The target is a coat protein from Leviviricetes.

Target sequence: MALAATQALSKDSPTDVDTNTVSYALRAADLGRSEFSVAGLTLPSAKKLTVSHETGKAGEERHLVRLDRTEVDAFGVAATVSTYVVIVRPSNTAITAAICIEEVNRLIDFLIEGGSNANVTAILNNEV

Starting binder: SSSEKIYFFPFRIAKDFYIFIAIKFRNNGSSSGESSEEQEERDRRELERLVDEGIERMKREEQ

Predicted structure:
């Protein structure tokens, strides 16, 4: 099953009801890689989503989801924040797709806890 | 001068099943001269190294 050609991503809601979404439209698709970006921005590709899949050296599957956002200050200086999730999945049949989905959901819940984003805020304040 | 910071968070979910979250901040005011494609490849190599090292460390700690 392929990813939809448009990805509507919200900054606000952890629920099934999407509000305040920004649409990322498919711009490129290669074997094992797709790239989406927001159209109409002054700085092209300033908001980009990349999904890719690779096989690691030990034969494990690696799945990357990457969001990039570039902002430019009043002096023309650009800064980029890149956010990555890498899922490294074994070929072990005991680790089913359902288990993978459940644990991804649990990690996401940790990151967006209660809509307050307290855990992400704590992470940002504890530079490592 | 250029400034890049990466925050890297490994999570072991089960034996040989890992999730990594990373946040990278980059000030593009540097004189890197890299194309978008070159930057993406450099980021990919950096992340691959961090993932490989994270897996090896977690495996060692399990013994």
């Amino acid at each position: 099953m392929a990813l939809a050609a448009t990805q509507a991503l919200s900054k606000d809601s952890p629920t099934d009801v999407d509000t305040n979404t920004v649409s990322y439209a498919l711009r490129a698709a290669d074997l094992g890689r797709s790239e989406f970006s927001v159209a109409g921005l002054t700085l092209p590709s300033a908001k980009k989503l990349t999904v890719s899949h690779e096989t690691g050296k030990a034969g494990e599957e690696r799945h990357l989801v990457r969001l990039d956002r570039t902002e430019v200050d009043a002096f023309g200086v650009a800064a980029t924040v890149s956010t990555y999730v890498v899922i490294v999945r074994p070929s072990n049949t005991a680790i089913t797709a359902a288990i993978c989905i459940e644990e991804v959901n649990r990690l996401i819940d940790f990151l967006i806890e209660g809509g307050s984003n307290a855990n992400v805020t704590a992470i940002l304040n504890n530079e490592v | 001068s250029s400034s890049e910071k990466i925050y890297f968070f490994p999570f072991r979910i089960a034996k040989d099943f890992y999730i990594f979250i990373a946040i990278k901040f980059r000030n593009n005011g540097s004189s890197s001269g890299e194309s978008s494609e070159e930057q993406e490849e450099r980021d990919r190599r950096e992340l691959e190294r961090l993932v490989d090292e994270g897996i090896e460390r977690m495996k060692r700690e399990e013994q």

Every structure and every effect on binding described here is a computational prediction, not a measurement.

## Trial 1: R26G

Arg26, on the binder's second strand, makes a backbone hydrogen bond with the target's Thr80 and rests against it, close to the like charge of target Arg66. The binder carrying R26G is predicted to underperform the starting design, our first reference. Gly26 keeps the hydrogen bond but loses the packing. That loss, plus glycine's flexibility in a strand, probably outweighs any relief from charge repulsion.

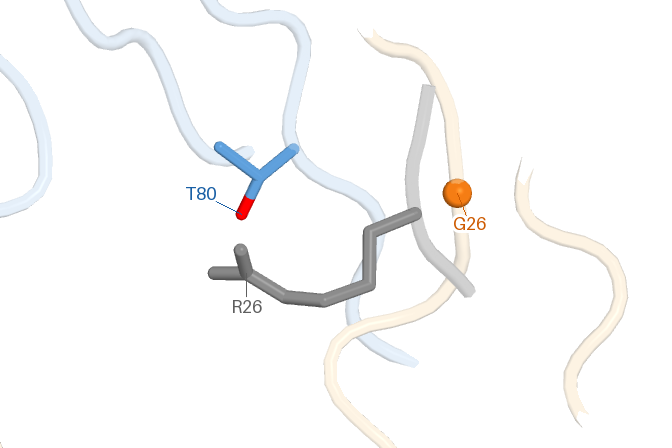
R26G beside target Thr80, with the old side chain in gray, the new one in orange and target residues in blue. These views use one predicted model apiece and draw its polar contacts as dashes; the text counts only contacts that most of the models share.

## Trial 2: D16L, I21V and L47M

The binder's loop residue Asp16 only grazes target Val88, Arg89 and Pro90. Ile21 on the second strand meets target Leu107 and Leu111, and Leu47 on the helix meets target Tyr84 and Val86. Together the mutations seem to diminish predicted affinity.

Leu16 now rests on Pro90 and Met47 keeps both partners, but Val21 hardly reaches the two leucines. Shortening that hydrophobic side chain is a plausible cause, though it isn't tested alone.

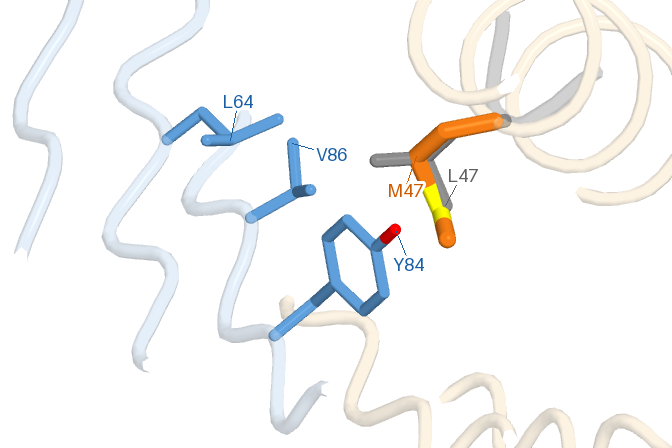
L47M with target Leu64, Tyr84 and Val86.

## Trial 3: F9Y

Phe9, on the binder's first strand, lies against target Ile123. Introducing F9Y leaves predicted affinity about unchanged, and the reference stays. Tyr9 makes the same contact, suggesting that the ring does the work and the hydroxyl adds little.

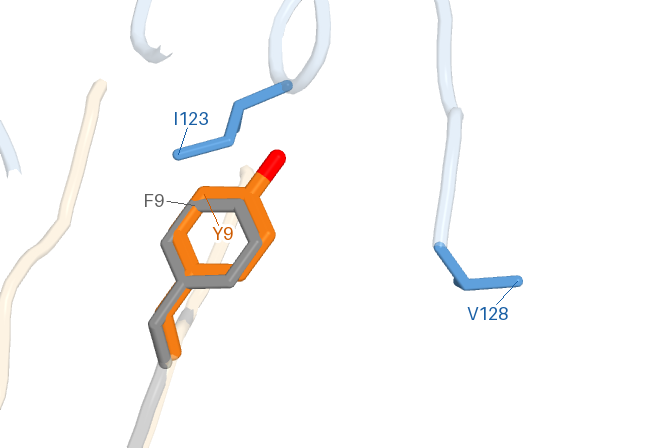
F9Y with target Ile123 and Val128.

## Trial 4: D16Y, I19F and I23T

Ile19, on the binder's second strand, sits against Val104 and Leu107 of a target helix. Binder Asp16 skims the target around Pro90, and Ile23 skims target residues 81 to 83. This variant is predicted to bind far more weakly than the reference.

It can't be placed reliably on the target, so there are no new contacts to read. Phe19 might crowd the helix, or Thr23 might make the strand too polar, but both are guesses.

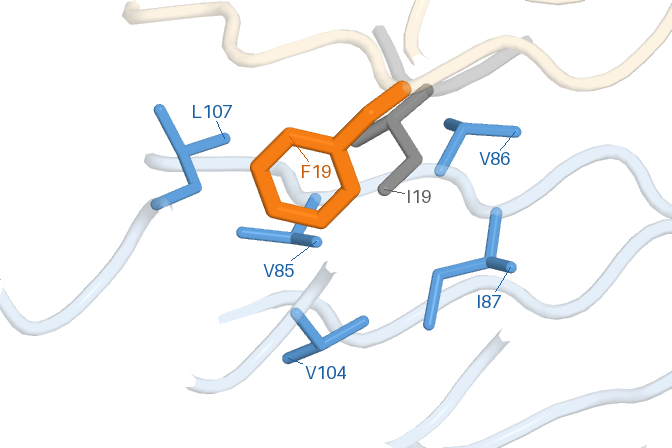
I19F with target Val85, Val86, Ile87, Val104 and Leu107.

## Trial 5: S36L and E48D

Both positions are on the binder's helix, where Ser36 brushes target Lys48 and Glu48 brushes target Arg62. The pair seems to leave modelled affinity intact and isn't kept. Leu36 finds no consistent partner, while Asp48 sits near the like charge of target Glu54. Apparently neither original side chain has much to lose.

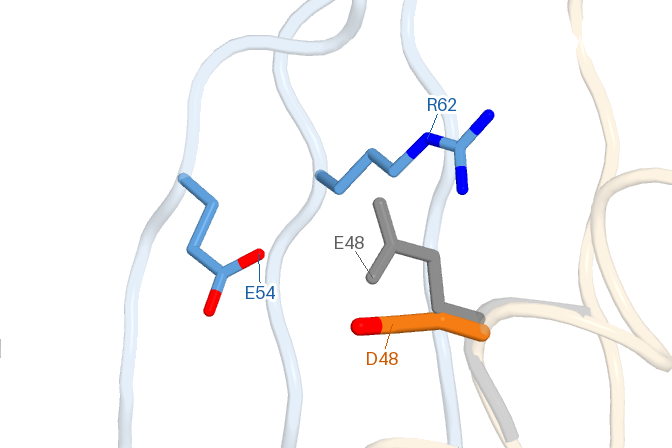
E48D with target Glu54 and Arg62.

## Trial 6: F20V

Phe20, on the binder's second strand, pairs its backbone with target Val86 and lays its ring over Val86 and Val88. Introducing F20V lowers predicted affinity, and the binder's position becomes uncertain. Valine suits a strand well, so the likelier problem is that it is too small to cover this hydrophobic patch.

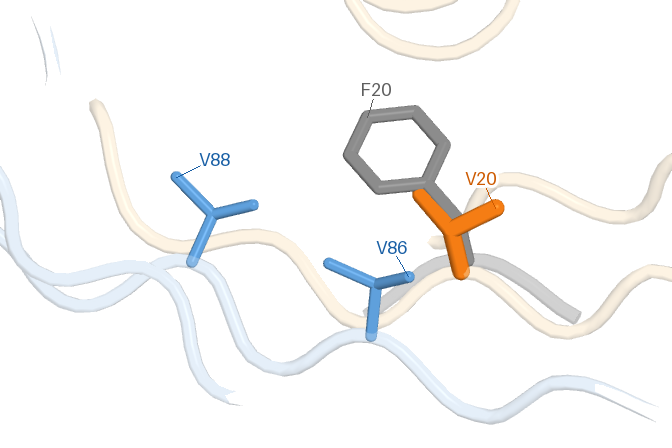
F20V with target Val86 and Val88.

## Trial 7: F11Q and Y18W

Phe11, on the binder's first strand, contacts target Leu107. Tyr18, on the second, touches target Val88 and shares a backbone hydrogen bond with it. The double mutant is predicted to fall far short of the reference.

No dependable bound arrangement emerges. Polar glutamine is probably a poor partner for Leu107, but the extra bulk of Trp18 could also contribute.

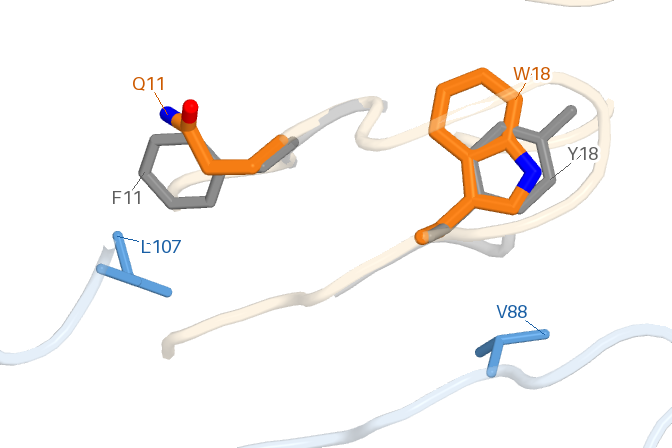
Y18W and F11Q with target Val88 and Leu107.

## Trial 8: I13F, A22Q and E48W

Ile13 on the binder's first strand touches target Glu103, and Ala22 on the second pairs with and rests on target Tyr84. Binder Glu48 hardly reaches target Arg62. These mutations seem to enhance predicted affinity, and the variant becomes the reference.

Phe13 and Gln22 keep the same partners. Trp48 spreads over target Glu54, Arg62 and Val86 and hydrogen-bonds to Glu54, while binder Val51 loses contact with Val86. Tryptophan offers a broad face and a hydrogen bond donor, which may suit this partly charged, partly hydrophobic surface, although the gain belongs to all three mutations together.

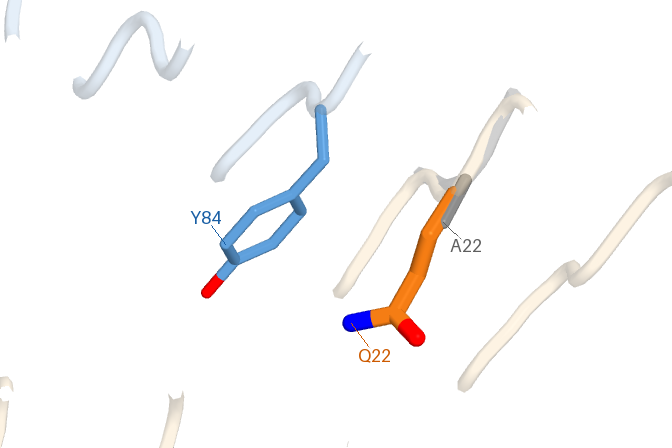
A22Q with target Tyr84.

## Trial 9: I21V, N28Y and V51A

Binder Ile21 contacts target Leu107 and Leu111, the loop residue Asn28 makes a backbone hydrogen bond with target Ala78, and Val51 on the helix grazes target Arg62 and Val88. Introducing the three mutations sharply decreases predicted affinity.

The complex is too uncertain to interpret. Both variants containing Val21 have fared worse, which hints that isoleucine's reach matters, but each carries other changes.

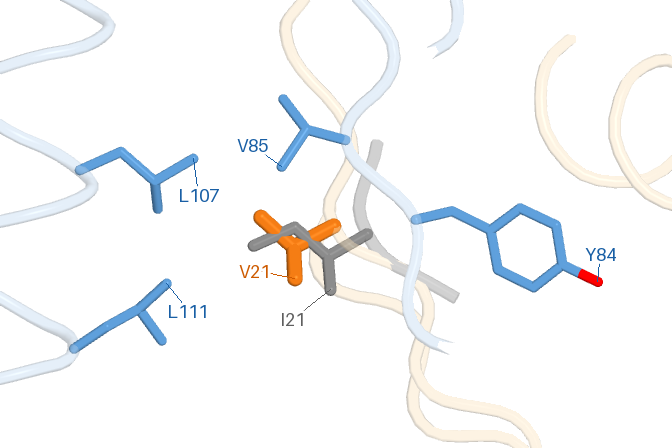
I21V with target Tyr84, Val85, Leu107 and Leu111.

## Trial 10: D43Y

Asp43, on the binder's helix, lies against target Arg66 and forms a salt bridge with it. With D43Y, the binder is expected to underperform the reference.

Tyr43 only brushes target Tyr84, and binder Glu40 takes over the bridge to Arg66. A bulky neutral ring probably fits this spot less well than a small acid, giving up a close contact for very little.

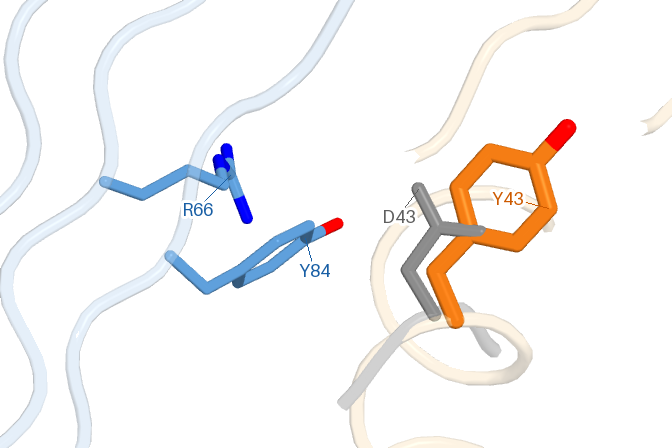
D43Y with target Arg66 and Tyr84.

## Trial 11: D16G and F25I

In the current reference, binder Asp16 rests on target Pro90, and Phe25 on the second strand rests on target Val81. The pair appears to raise computed affinity, and both mutations are carried forward.

Gly16 makes only glancing contact, Ile25 still meets Val81, and binder Val51 regains target Val86. These contacts explain little. Glycine may ease the turn between the binder's strands, and β-branched isoleucine may favor the strand conformation.

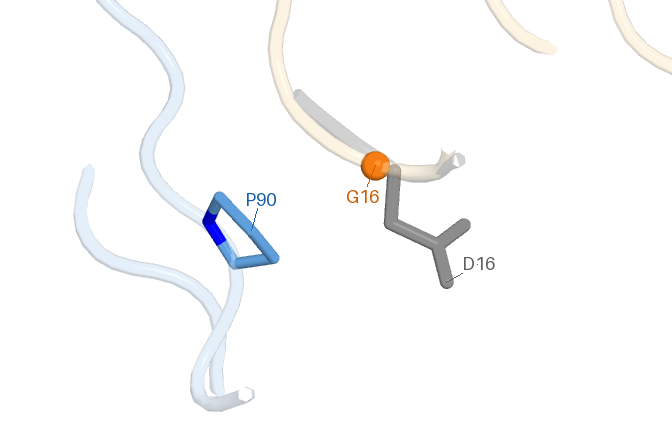
D16G with target Pro90.

## Trial 12: R44E

Arg44, on the binder's helix, forms a salt bridge with target Glu54. Reversing its charge with R44E increases predicted affinity, giving a new reference.

Glu44 bridges to both Arg33 and Arg66 of the target and touches its Leu64. Nearby, binder Glu40 shifts from Arg33 toward Arg66, and binder Asp43 loses its packing against Arg66. Here a single mutation earns the credit, probably because an acid complements the two target arginines better than another positive charge does.

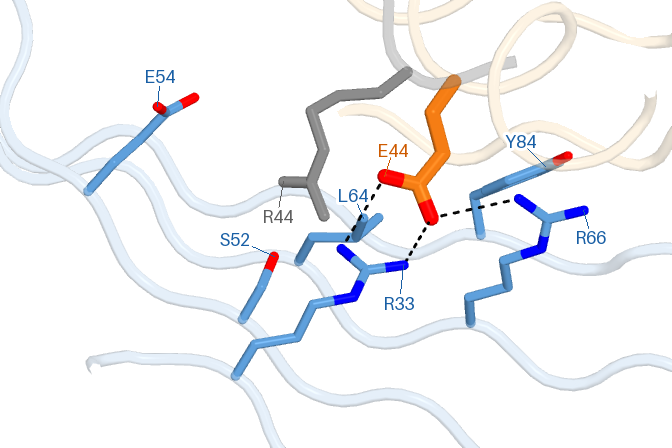
R44E with target Arg33, Glu54, Leu64 and Arg66.

## Trial 13: F17L and I25F

Phe17, on the binder's second strand, nestles among target Pro90, Ile95, Cys100 and Glu103. Binder Ile25 touches target Val81, and I25F restores the starting residue. This binder is predicted to bind less well than the reference.

Leu17 retains only Pro90 and Ile95, Phe25 keeps Val81, and binder Ile19 loses target Ile87. Looser packing in this particular variant could be responsible, as could the loss of β-branching at position 25.

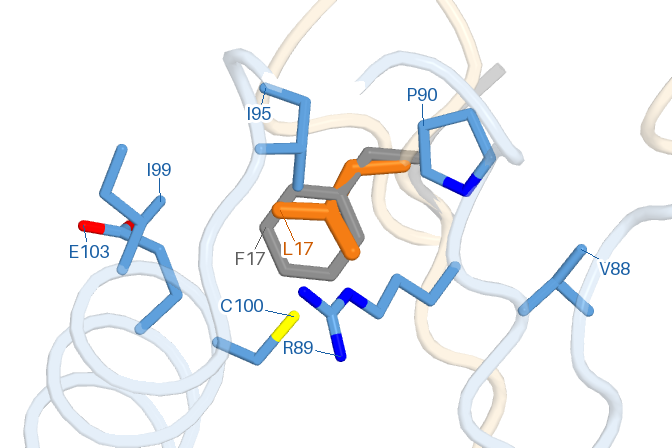
F17L with target Pro90, Ile95, Cys100 and Glu103.

## Trial 14: E40W

Glu40, on the binder's helix, forms a salt bridge with target Lys48, contacts target Arg66 through packing and a backbone hydrogen bond, and sits near the like charge of target Asp68. E40W seems to leave predicted affinity intact, so Glu40 stays.

Trp40 keeps the Arg66 interactions, touches target Thr50 and hydrogen-bonds to Asp68, while binder Leu47 loses target Val86. The new contacts and reduced repulsion may roughly repay the lost salt bridge.

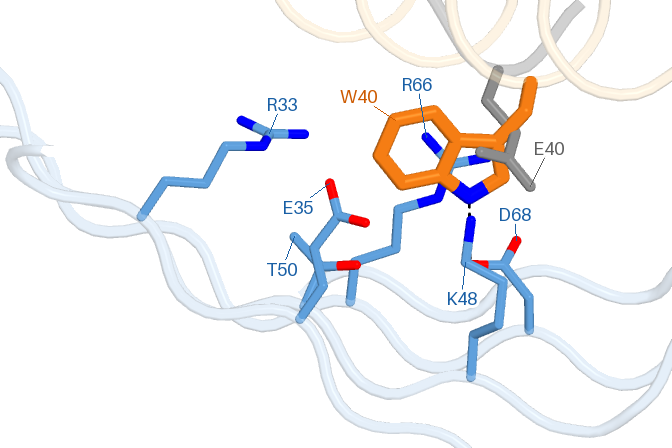
E40W with target Lys48, Thr50, Arg66 and Asp68.

## Trial 15: N27D, L47F and I55Q

Binder Asn27 skims target residues 77 to 79. On the binder's helix, Leu47 contacts target Tyr84 and Val86, and Ile55 contacts target Val88. Introducing all three mutations leaves computed affinity about the same, and none is kept.

Asp27 stays peripheral, Phe47 covers the same pair, and Gln55 holds Val88 while hydrogen-bonding to target Glu60 and Arg62. Those gains may be offset elsewhere, since binder Asp43 loses its bridge to target Arg66 and binder Val51 loses Val86.

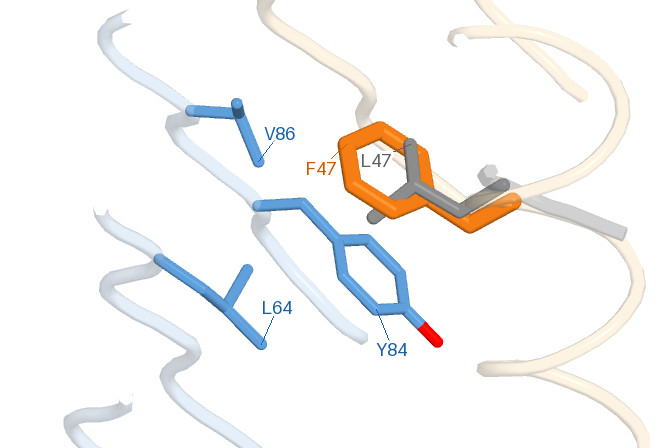
L47F with target Leu64, Tyr84 and Val86.

## Trial 16: G16E and D52Q

Binder Gly16 lightly touches target Val88, Arg89 and Pro90, and Asp52 on the helix forms a salt bridge with target Arg62. The binder carrying both mutations is predicted to trail the reference by a wide margin.

Glu16 rests on Pro90, Gln52 keeps only a hydrogen bond to Arg62, and binder Glu40 moves near the like charge of target Glu35. Losing a charge pair and restricting the loop could both hurt, though these modest contact changes don't fully explain so large a drop.

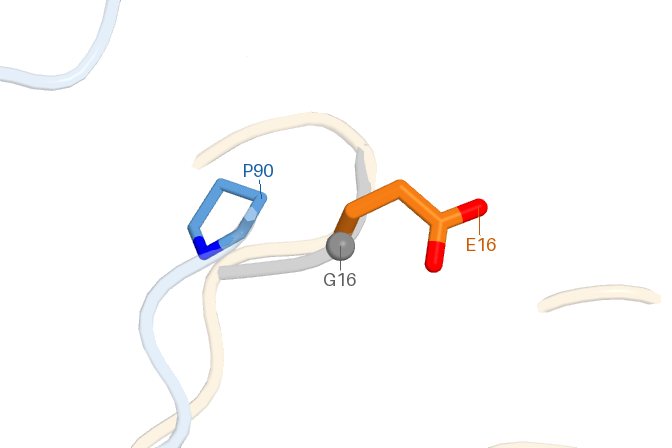
G16E with target Pro90.

## Trial 17: K24R and I25V

On the binder's second strand, Lys24 pairs its backbone with target Ser82 and Ile25 touches target Val81. The mutations seem to preserve predicted affinity, and the reference stands.

Both contacts survive, although binder Arg26 no longer lies against target Thr80 or near target Arg66, and binder Asp43 loses its salt bridge. Keeping the backbone pairing and a β-branched residue at position 25 is probably enough.

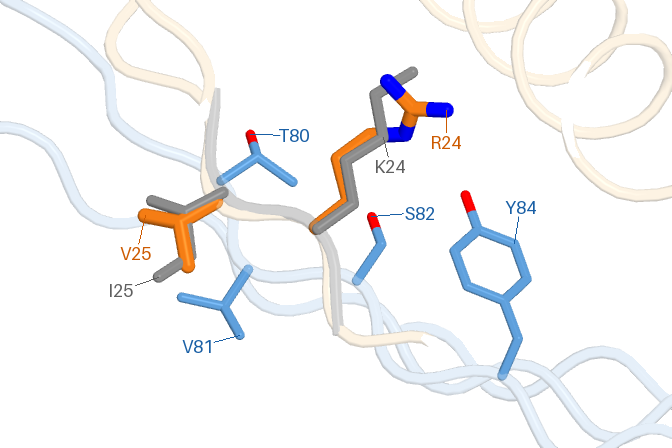
K24R and I25V with target Thr80, Val81, Ser82 and Tyr84.

## Trial 18: F13A, F17L and Q22A

Binder Phe13 touches target Glu103, Phe17 sits among target Pro90, Ile95, Cys100 and Glu103, and Gln22 pairs with and rests on target Tyr84. Introducing these smaller side chains leaves predicted affinity roughly unchanged, and they aren't adopted.

All three keep their partners, and Leu17 adds target Arg89. Binder Ile21 gains target Leu111, while Ile19 and Phe20 lose target Ile87 and Val88, respectively. Leucine can evidently serve at position 17 in this setting, perhaps because Ala13 leaves it room. The tolerance for alanine at 13 and 22 also points indirectly to Trp48 in trial 8, without isolating it.

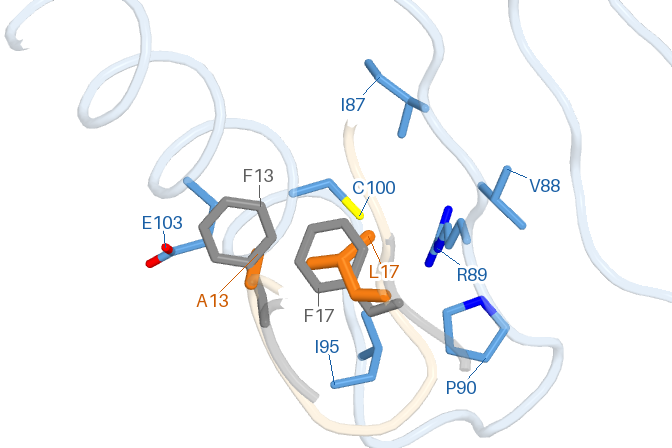
F17L and F13A with target Arg89, Pro90, Ile95, Cys100 and Glu103.

## The final design and what the target favors

The best design is the reference from trial 12, carrying I13F, D16G, A22Q, F25I, R44E and E48W. It is predicted to bind far better than the start, with a confidently modelled interface.

Final binder: SSSEKIYFFPFRFAKGFYIFIQIKIRNNGSSSGESSEEQEERDERELWRLVDEGIERMKREEQ

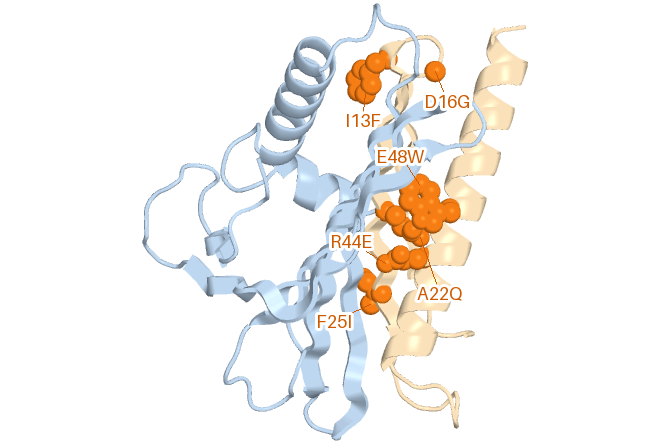
The final complex, with the target in pale blue, the binder in pale orange and side chains that differ from the start as orange spheres.

The predictions favor a binder that extends the target's sheet, pairing the backbones of binder residues 18, 20, 22, 24, 26 and 28 with target Val88, Val86, Tyr84, Ser82, Thr80 and Ala78. Hydrophobic side chains surround this seam. Binder Phe20 covers the two valines, while Phe11, Phe17, Ile19 and Ile21 meet the target helix around Cys100, Val104 and Leu107. Position 9 accepts phenylalanine or tyrosine. Glycine at 16 and a β-branched residue at 25 look favorable, though neither is tested alone.

On the binder's helix, the predictions favor acids facing the target's arginines, most clearly Glu44 opposite Arg33 and Arg66, and probably also Asp43 and Asp52. Large hydrophobic side chains at 47 and 48 appear to suit the target's sheet around Val86.

The clearest things to avoid are valine at binder position 20, glycine at 26, tyrosine at 43 and arginine at 44. Combined mutations also caution against a polar residue at 11, added bulk at 16, 18 or 19, a shorter side chain at 21 and a neutral one at 52.